# Side-chain changes in a nanobody against a group II intron maturase domain

The target was a group II intron maturase-specific domain-containing protein from Desulfobacter, possibly only one domain of it. Its binding site combined a helical face bearing acidic, amide and aromatic side chains with a tyrosine-rich stretch near the C-terminus. The binder was a 112-residue nanobody (VHH). All structures and effects reported here came from a structural model and remain unverified predictions.

Target sequence: MRRSPRSGKWYPHTEPSKRSVERIKATVKRLTHRRRTPISVPNLIDEINYAIQGWSAYFHYKHSTKVLARVKWFTEERVRKHLCVRHKVRTRTNGYKRFSTDFLYNKLYLYRIPTYAKWKRA

Starting binder sequence: EVQLVESGGGLVQAGGSLRLSCVASGITLSGRQLAWYRQPPGNERDWVATIYKGKTNYADSVKGRFTVSRDNAKNTLYLQMNSLEPEDTATYYCWDNHDEIWGQGTLVTVSS

The predicted pose of the binder on its target:
């Protein structure tokens, strides 16, 4: 039996709206602002993780792959840029070497927004 | 080898309770963002709950009835499910976001 009140919906399996994407990108941009370099990196990553997990939790990768990938890439770039600023890494090349995508996910534990199927299909 | 193994599923009457466990081997759960998902029969997997460090988050449909927790010493993730409803019938999966690993699933059937 499904919950039927209001619109009849109980779980949103919808693509994120343009406005929703703008809001999460603005949040990530705010959290990674250069004025926030006094915040510890673990705490910064925690705040970002809560925001992007909360945003992405209701979207299914099959319906939202491009949009989820865009937000995932934007988050990676913002985090890398922030780390470069706080550690005085001046070039994009050195930023990618020191704060590689592998480093962000495997050393800092950045949340992996799901953008491809890793779960069993029904 | 890395595994997540769920257990504790079964048949329960509406209004009842179950506690699910997810035991990890080959990885340490501490510090990871972990989640429970569920797949109702004939449907896709839906997010249920997430635990990350000391903070938890829940889908609206289970908030107040389900509690996710973690025991780092036992390397185990838990889901306490109270006030179960027939709509909670599903296969429940644990998920490790860090390595993108699913458990095998444990079936929960809630009868009216």
């Amino acid at each position: 039996m499904r919950r039927s009140p209001r619109s009849g919906k109980w779980y949103p399996h919808t693509e994120p709206s343009k406005r929703s994407v703008e809001r999460i990108k603005a949040t990530v941009k705010r959290l990674t602002h250069r004025r926030r370099t006094p915040i510890s990196v673990p705490n910064l990553i925690d705040e970002i993780n809560y925001a992007i997990q909360g945003w992405s939790a209701y979207f299914h990768y099959k319906h939202s792959t491009k949009v989820l990938a865009r937000v995932k890439w934007f988050t990676e770039e913002r985090v890398r840029k922030h780390l470069c600023v706080r550690h005085k890494v001046r070039t994009r090349t050195n930023g990618y070497k020191r704060f590689s995508t592998d480093f962000l996910y495997n050393k800092l534990y950045l949340y992996r927004i799901p953008t491809y199927a890793k779960w069993k299909r029904a | 080898e890395v595994q997540l193994v769920e257990s504790g599923g079964g048949l329960v009457q509406a209004g009842g309770s179950l506690r699910l466990s997810c035991v990890a081997s080959g990885i340490t759960l501490s510090g990871r963002q972990l989640a429970w998902y569920r797949q109702p029969p004939g449907n896709e997997r839906d997010w249920v709950a997430t635990i990350y460090k000391g903070k938890t988050n829940y889908a609206d449909s289970v908030k107040g009835r389900f509690t996710v927790s973690r025991d780092n010493a036992k390397n185990t993730l838990y889901l306490q499910m109270n006030s179960l409803e027939p709509e909670d019938t599903a296969t429940y999966y644990c998920w490790d976001n860090h390595d993108e690993i699913w458990g095998q699933g444990t079936l929960v059937t809630v009868s009216s």

Numbering runs sequentially along each chain rather than following an antibody scheme, and residues belong to the binder unless assigned to the target. Of the three binding loops, CDR2 initially lay along the target helix from Asp46 to Gln53, while CDR1 and CDR3 approached target Tyr109, Tyr111 and Arg112. Each mutant was made from, and compared with, the best design so far, called the working design.

## Tyrosine 58 to isoleucine, asparagine 97 to glycine

The predicted outcome of these changes was a steep decline in binding, with no reliable pose. Binder Tyr58 in CDR2 had only grazed target Tyr58, whereas Asn97 in CDR3 had packed against target Tyr111 and Arg112 and hydrogen-bonded to the latter's backbone. Losing that side chain was the likelier cause.

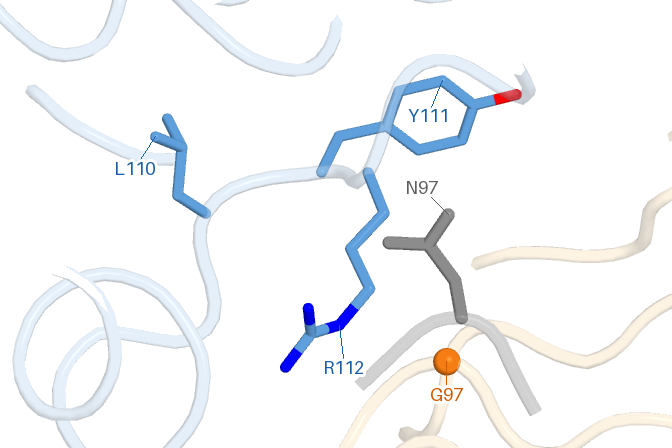
Asparagine 97 to glycine near target Tyr111 and Arg112, with the old side chain gray, the new residue orange and the target blue. Dashes in these pictures mark polar contacts in a single prediction; only those that persist from model to model count as bonds in the text.

## Glutamine 33 to proline, glycine 54 to threonine

Given these changes, the binder was expected to bind better. In a shifted pose, Pro33 in CDR1 kept glutamine's contact with target Tyr111 but not with Gln53. Position 54 in CDR2, previously without steady contact, hydrogen-bonded to target Asp46 through both backbone and side chain. A hydroxyl suits a carboxylate, though proline may also have helped by stiffening its loop. Both changes were carried forward.

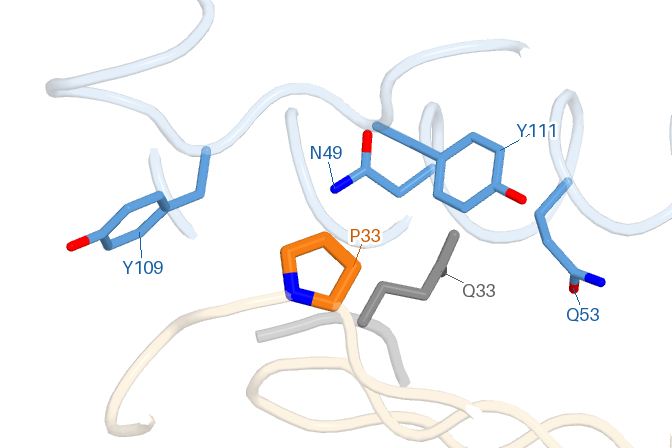
Glutamine 33 to proline near target Gln53 and Tyr111.

## Tyrosine 52 to arginine, asparagine 57 to valine

This mutant was predicted to engage the target far less tightly than the working design, and its placement was uncertain. Both original CDR2 residues had packed against target Tyr50 and hydrogen-bonded to target Gln53. Valine's side chain cannot form such a bond, and arginine may have fitted poorly against the helix.

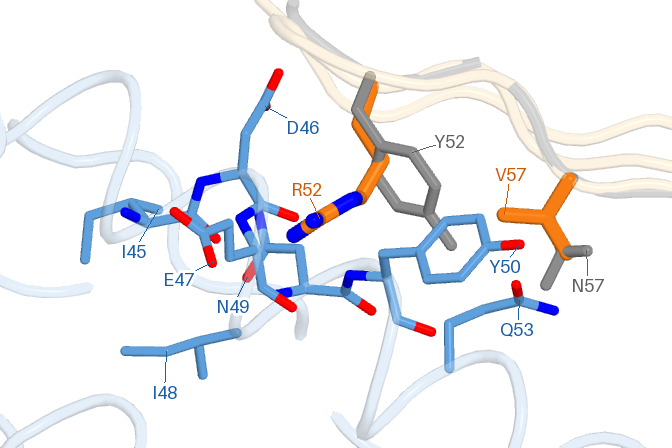
Tyrosine 52 to arginine and asparagine 57 to valine, overlaid on the earlier pose near target Asn49, Tyr50 and Gln53.

## Glycine 31 to leucine, proline 33 to tyrosine

Predicted binding was greatly diminished by these CDR1 changes. Leu31, like glycine, hardly reached target Tyr109, while Tyr33 extended beyond target Tyr111 to Asn49. The pose shifted, and Tyr52 gained a hydrogen bond to target Asp46 but lost its packing against Asn49 and Tyr50. The added ring may have displaced neighbouring CDR2.

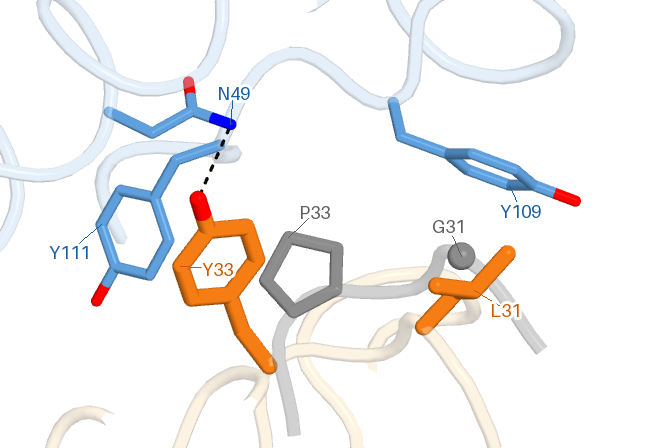
Proline 33 to tyrosine and glycine 31 to leucine near target Asn49, Tyr109 and Tyr111.

## Proline 33 to serine, threonine 50 to tyrosine

In the model, this mutant performed much like the working design. Ser33 retained contact with target Tyr111, which the binder's new Tyr50 in CDR2 also reached while still touching target Gln53. As the pose shifted, Tyr52 traded target Tyr50 and Gln53 for Asp46 and a hydrogen bond to Asn49. Gains and losses apparently cancelled, and neither change was kept.

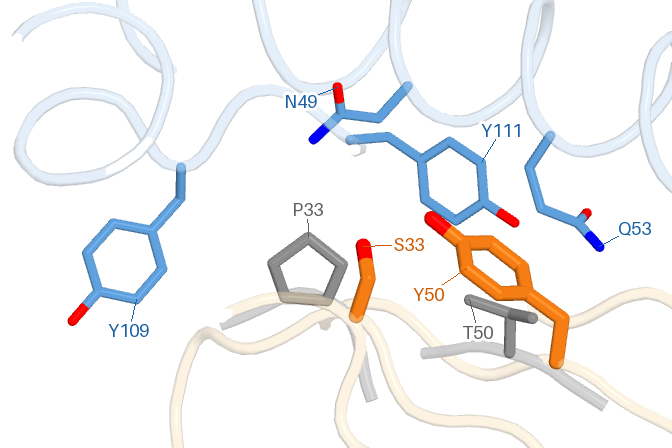
Threonine 50 to tyrosine and proline 33 to serine near target Gln53 and Tyr111.

## Arginine 32 to lysine, tyrosine 52 to serine

These changes boosted predicted binding. Lys32 in CDR1 lay against target Tyr109, as arginine had. Ser52 gave up the ring's contacts with target Tyr50 and Gln53 and hydrogen-bonded to target Asp46 and Asn49. A short hydroxyl side chain plausibly suited this polar patch, although its contribution was not isolated. This mutant became the working design.

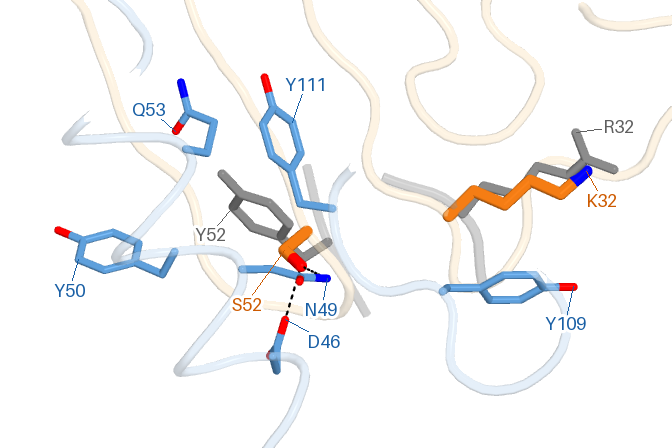
Tyrosine 52 to serine and arginine 32 to lysine near target Asp46, Asn49 and Tyr109.

## Lysine 32 to isoleucine, asparagine 57 to isoleucine

The computed result was a large decline in binding. The isoleucines preserved packing against target Tyr109 and Tyr50, respectively, but position 57 lost its hydrogen bond to target Gln53, and Ser52 lost its bond to target Asn49. Together with the earlier valine mutant, this suggested that hydrophobic contact could not replace the amide at 57.

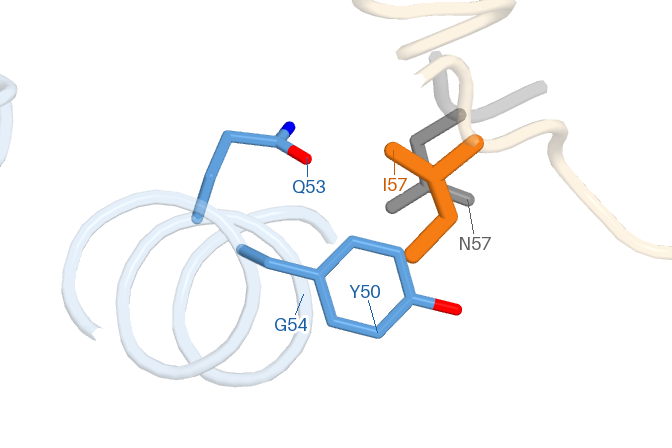
Asparagine 57 to isoleucine near target Tyr50 and Gln53.

## Serine 30 to tryptophan, asparagine 97 to isoleucine

With this pair, the binder was expected to bind much worse, and no dependable complex emerged. Ser30 in CDR1 had merely brushed target Tyr109. Isoleucine at 97 offered bulk for packing but, like glycine, no side-chain hydrogen bond to the backbone of target Arg112. Crowding by tryptophan remained another possible cause.

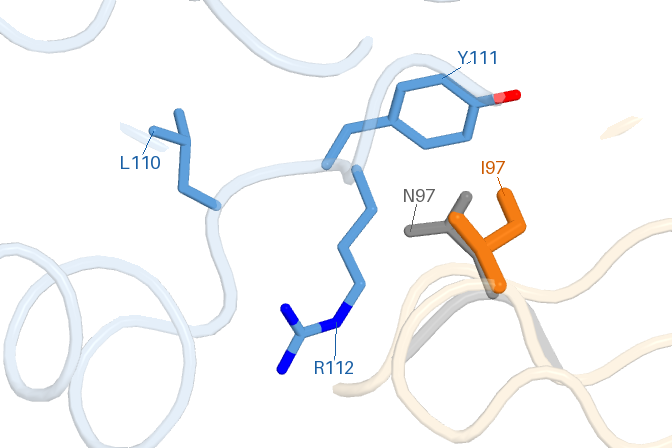
Asparagine 97 to isoleucine, overlaid on the earlier pose near target Tyr111 and Arg112.

## Threonine 56 to asparagine, glutamate 100 to phenylalanine

Modelled binding was far weaker than in the working design. Position 56 in CDR2 stayed marginal to target Tyr50. Phe100 in CDR3 still touched target Arg112 and Lys118 but lost glutamate's salt bridge to the lysine, and Ser52 lost its bond to target Asn49. This basic patch probably favoured a negative charge over a ring.

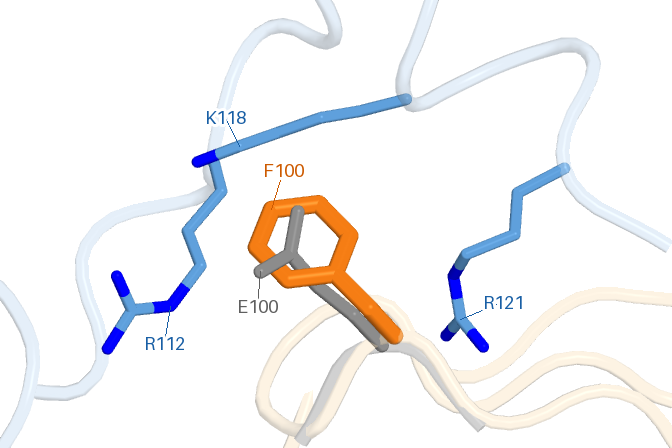
Glutamate 100 to phenylalanine near target Arg112 and Lys118.

## Proline 33 to histidine, lysine 55 to arginine, histidine 98 to asparagine

These changes diminished predicted binding, despite new polar contacts. His33 hydrogen-bonded to target Asn49 and the Tyr109 backbone. Arg55 in CDR2 formed a salt bridge with target Asp46 but left Glu47. Asn98 in CDR3 exchanged packing on target Tyr109 for a bond to the Tyr105 backbone. However, the pose shifted and Ser52 lost its bonds to target Asp46 and Asn49, which may have outweighed the gains.

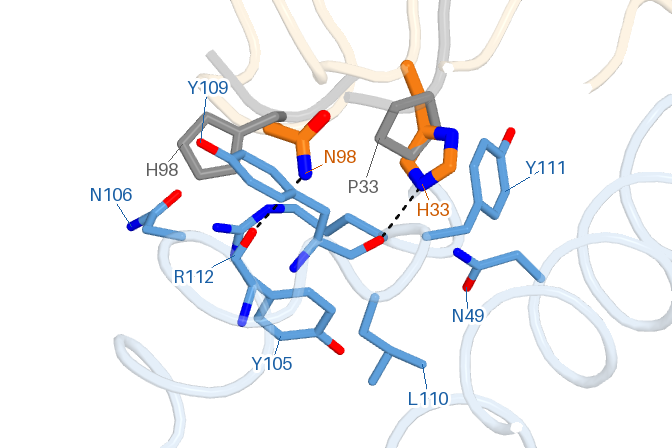
Histidine 98 to asparagine and proline 33 to histidine near target Asn49, Tyr105 and Tyr109.

## Threonine 54 to tyrosine, lysine 55 to histidine

This mutant underperformed the working design in the prediction. Tyr54 reached target Asn43 and kept the backbone bond to target Asp46, but not threonine's side-chain bond. His55 hydrogen-bonded to that aspartate while losing contact with target Glu47. A shorter, largely neutral residue probably matched these acids less well than lysine. Ser52 also lost its bond to target Asn49, and Glu100 its salt bridge.

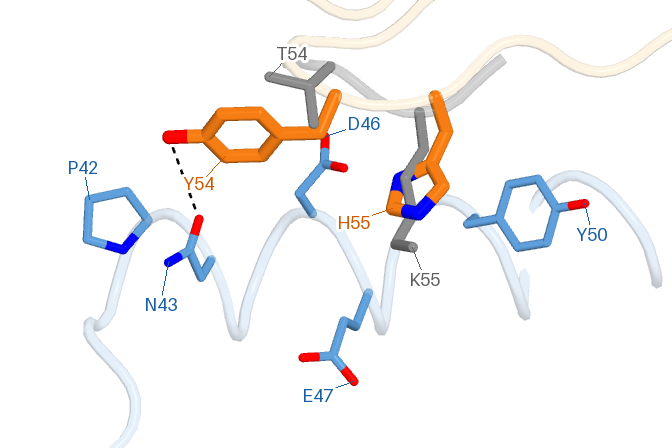
Lysine 55 to histidine and threonine 54 to tyrosine near target Asn43, Asp46 and Glu47.

## Glycine 31 to arginine, lysine 55 to arginine, histidine 98 to serine

Together, these changes raised predicted binding. Arg31 packed against target Tyr109, which glycine had scarcely touched. Arg55 retained lysine's contacts with target Asp46, Glu47 and Tyr50 and added a salt bridge to Glu47. Ser98 left target Tyr109 but kept its backbone bond to target Arg112. Elsewhere, Lys53 gained a bond to target Asn43, while Glu100 lost its salt bridge.

Arg55 had also appeared in a poorer mutant, paired with target Asp46, so its value may have depended on the surrounding changes. All three were carried forward.

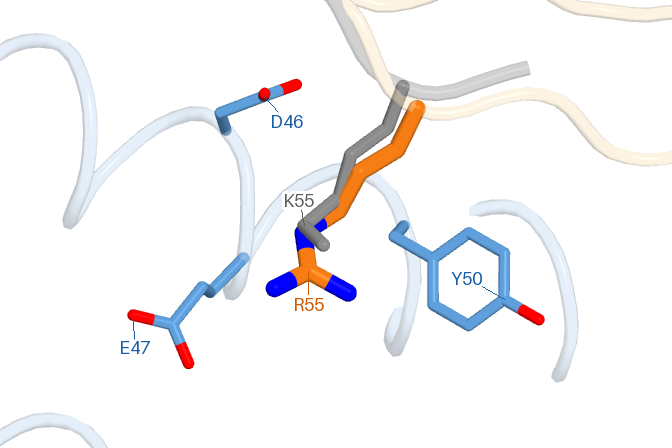
Lysine 55 to arginine near target Asp46, Glu47 and Tyr50.

## Arginine 31 to tyrosine, arginine 55 to aspartate

Predicted binding fell sharply with these changes, and the binder found no convincing position. Arg31 had rested on target Tyr109 and Arg55 had paired with target Glu47. Aspartate would bring a negative charge beside target Asp46 and Glu47, making repulsion a likely explanation.

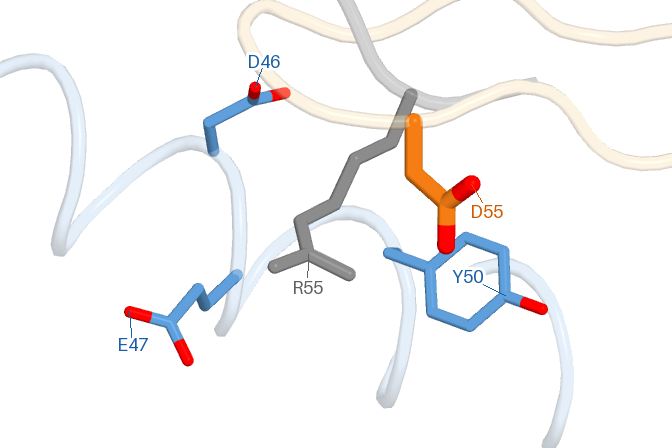
Arginine 55 to aspartate, overlaid on the earlier pose near target Asp46, Glu47 and Tyr50.

## Serine 30 to glycine, lysine 53 to arginine, threonine 56 to isoleucine

Given these changes, the binder was expected to bind worse. Positions 30 and 56 had little target contact before or after. Arg53 in CDR2 kept lysine's contacts with target Pro42, Asn43 and Asp46 and added a salt bridge to Asp46. However, Ser52 lost its bond to that aspartate and Arg55 left target Glu47, so the new bridge may have disrupted its neighbours.

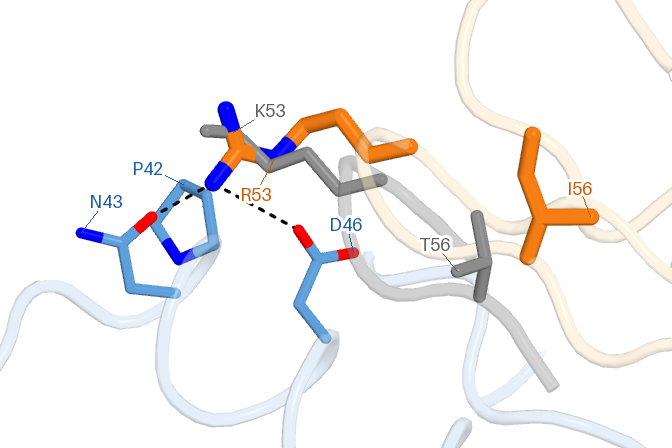
Lysine 53 to arginine and threonine 56 to isoleucine, shown with target Pro42, Asn43 and Asp46.

## Proline 33 to tyrosine, arginine 55 to lysine

This mutant was modelled as binding much less tightly than the working design. Tyr33 left target Tyr109 and reached Asn49 and Gln53, again with a shift in pose. Lys55 preserved packing but not the salt bridge to target Glu47, and Lys53 no longer packed against target Pro42 or Asp46. Either change could have loosened CDR2.

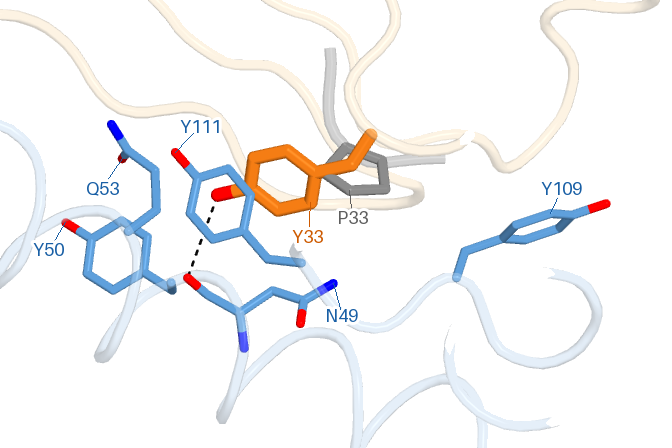
Proline 33 to tyrosine near target Asn49, Gln53, Tyr109 and Tyr111.

## Proline 33 to methionine, glutamate 100 to tyrosine

Computed binding was strongly reduced by this pair. Met33 made the same contacts as tyrosine had, the pose moved, and Arg55 lost its salt bridge to target Glu47, again suggesting crowding at 33. Tyr100 added contact with target Tyr116 but removed the negative charge beside target Arg112.

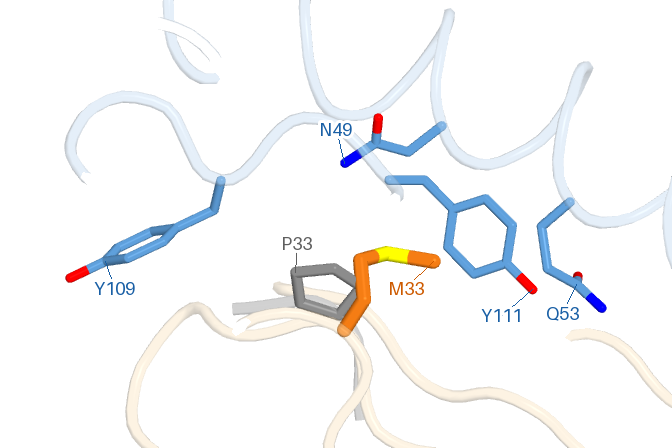
Proline 33 to methionine near target Asn49, Gln53, Tyr109 and Tyr111.

## Serine 52 to proline, asparagine 57 to arginine, serine 98 to aspartate

This mutant fell far short of the working design in the model, yielding no trustworthy pose. Proline removed the hydroxyl that could bond to target Asp46, and arginine was perhaps too long to replace Asn57 against target Tyr50 and Gln53. Ser98 had bonded to target Arg112 through its backbone, leaving aspartate's effect unclear.

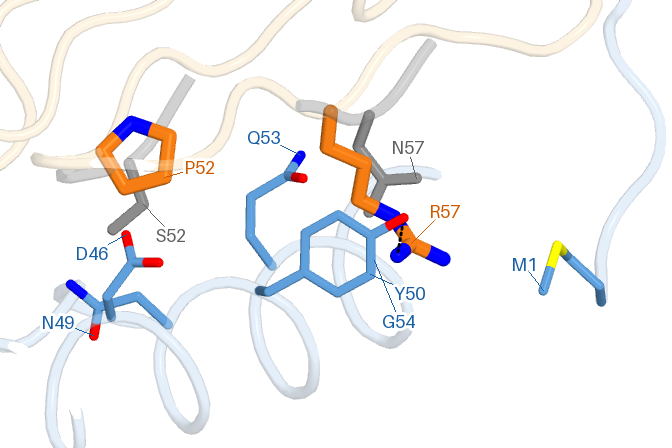
Asparagine 57 to arginine and serine 52 to proline near target Asp46, Tyr50 and Gln53.

## Arginine 31 to aspartate, arginine 55 to lysine

These changes greatly reduced predicted binding. Asp31 still touched target Tyr109, but Lys55 again lacked the salt bridge to target Glu47. The pose shifted, and Lys53 lost its bond to target Asn43 and its packing on Asp46. Arginine's broad guanidinium group may have served both positions better.

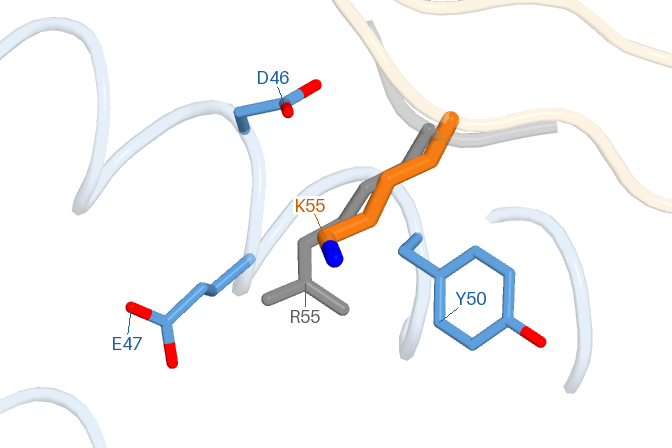
Arginine 55 to lysine near target Asp46, Glu47 and Tyr50.

## Serine 52 to arginine, asparagine 97 to leucine, serine 98 to alanine

The predicted outcome was a severe decline in binding, without a settled pose. Arginine replaced the small partner of target Asp46, and leucine removed the amide that bonded to the backbone of target Arg112. Alanine could in principle retain position 98's backbone bond, so the other changes were more likely responsible.

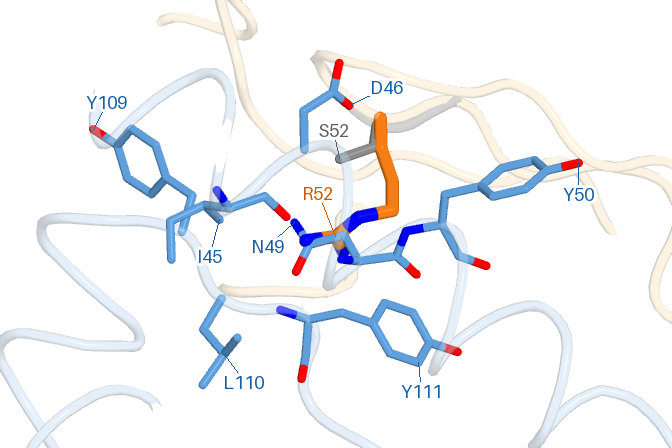
Serine 52 to arginine, overlaid on the earlier pose near target Asp46, Asn49 and Tyr50.

## What the predictions favoured

The best design carried Arg31, Lys32, Pro33, Ser52, Thr54, Arg55 and Ser98. It was predicted to bind far better than the starting nanobody, with a confidently modelled interface.

Final binder sequence: EVQLVESGGGLVQAGGSLRLSCVASGITLSRKPLAWYRQPPGNERDWVATISKTRTNYADSVKGRFTVSRDNAKNTLYLQMNSLEPEDTATYYCWDNSDEIWGQGTLVTVSS

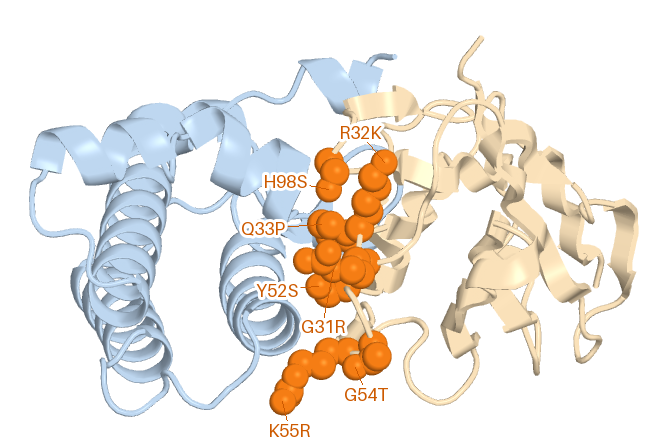
The final complex, with the target pale blue, the binder pale orange and side chains differing from the start as orange spheres.

Because changes were always combined, preferences at individual positions remained inferences. On the target's acidic helix, the predictions favoured small hydroxyl residues at 52 and 54 for target Asp46, lysine at 53 near target Asn43, and arginine at 55 reaching target Glu47. Asn57 and Thr50 supplied hydrogen bonds to target Gln53.

Against target Tyr109 and Tyr111, they favoured long basic side chains at 31 and 32 and a compact residue at 33, best represented by proline. In CDR3, they favoured asparagine at 97 and the backbone of Ser98 as hydrogen-bonding partners for target Arg112, with glutamate at 100 alongside. Tyr37, Trp95 and Trp102 packed against target Trp119, but were never varied.

The predictions disfavoured bulk at 33, arginine or proline at 52, negative charge at 55, aromatic rings at 100, and every replacement tried for Asn57 or Asn97. Added contacts generally brought no predicted benefit when CDR2 lost its existing hydrogen bonds or salt bridge to the target helix.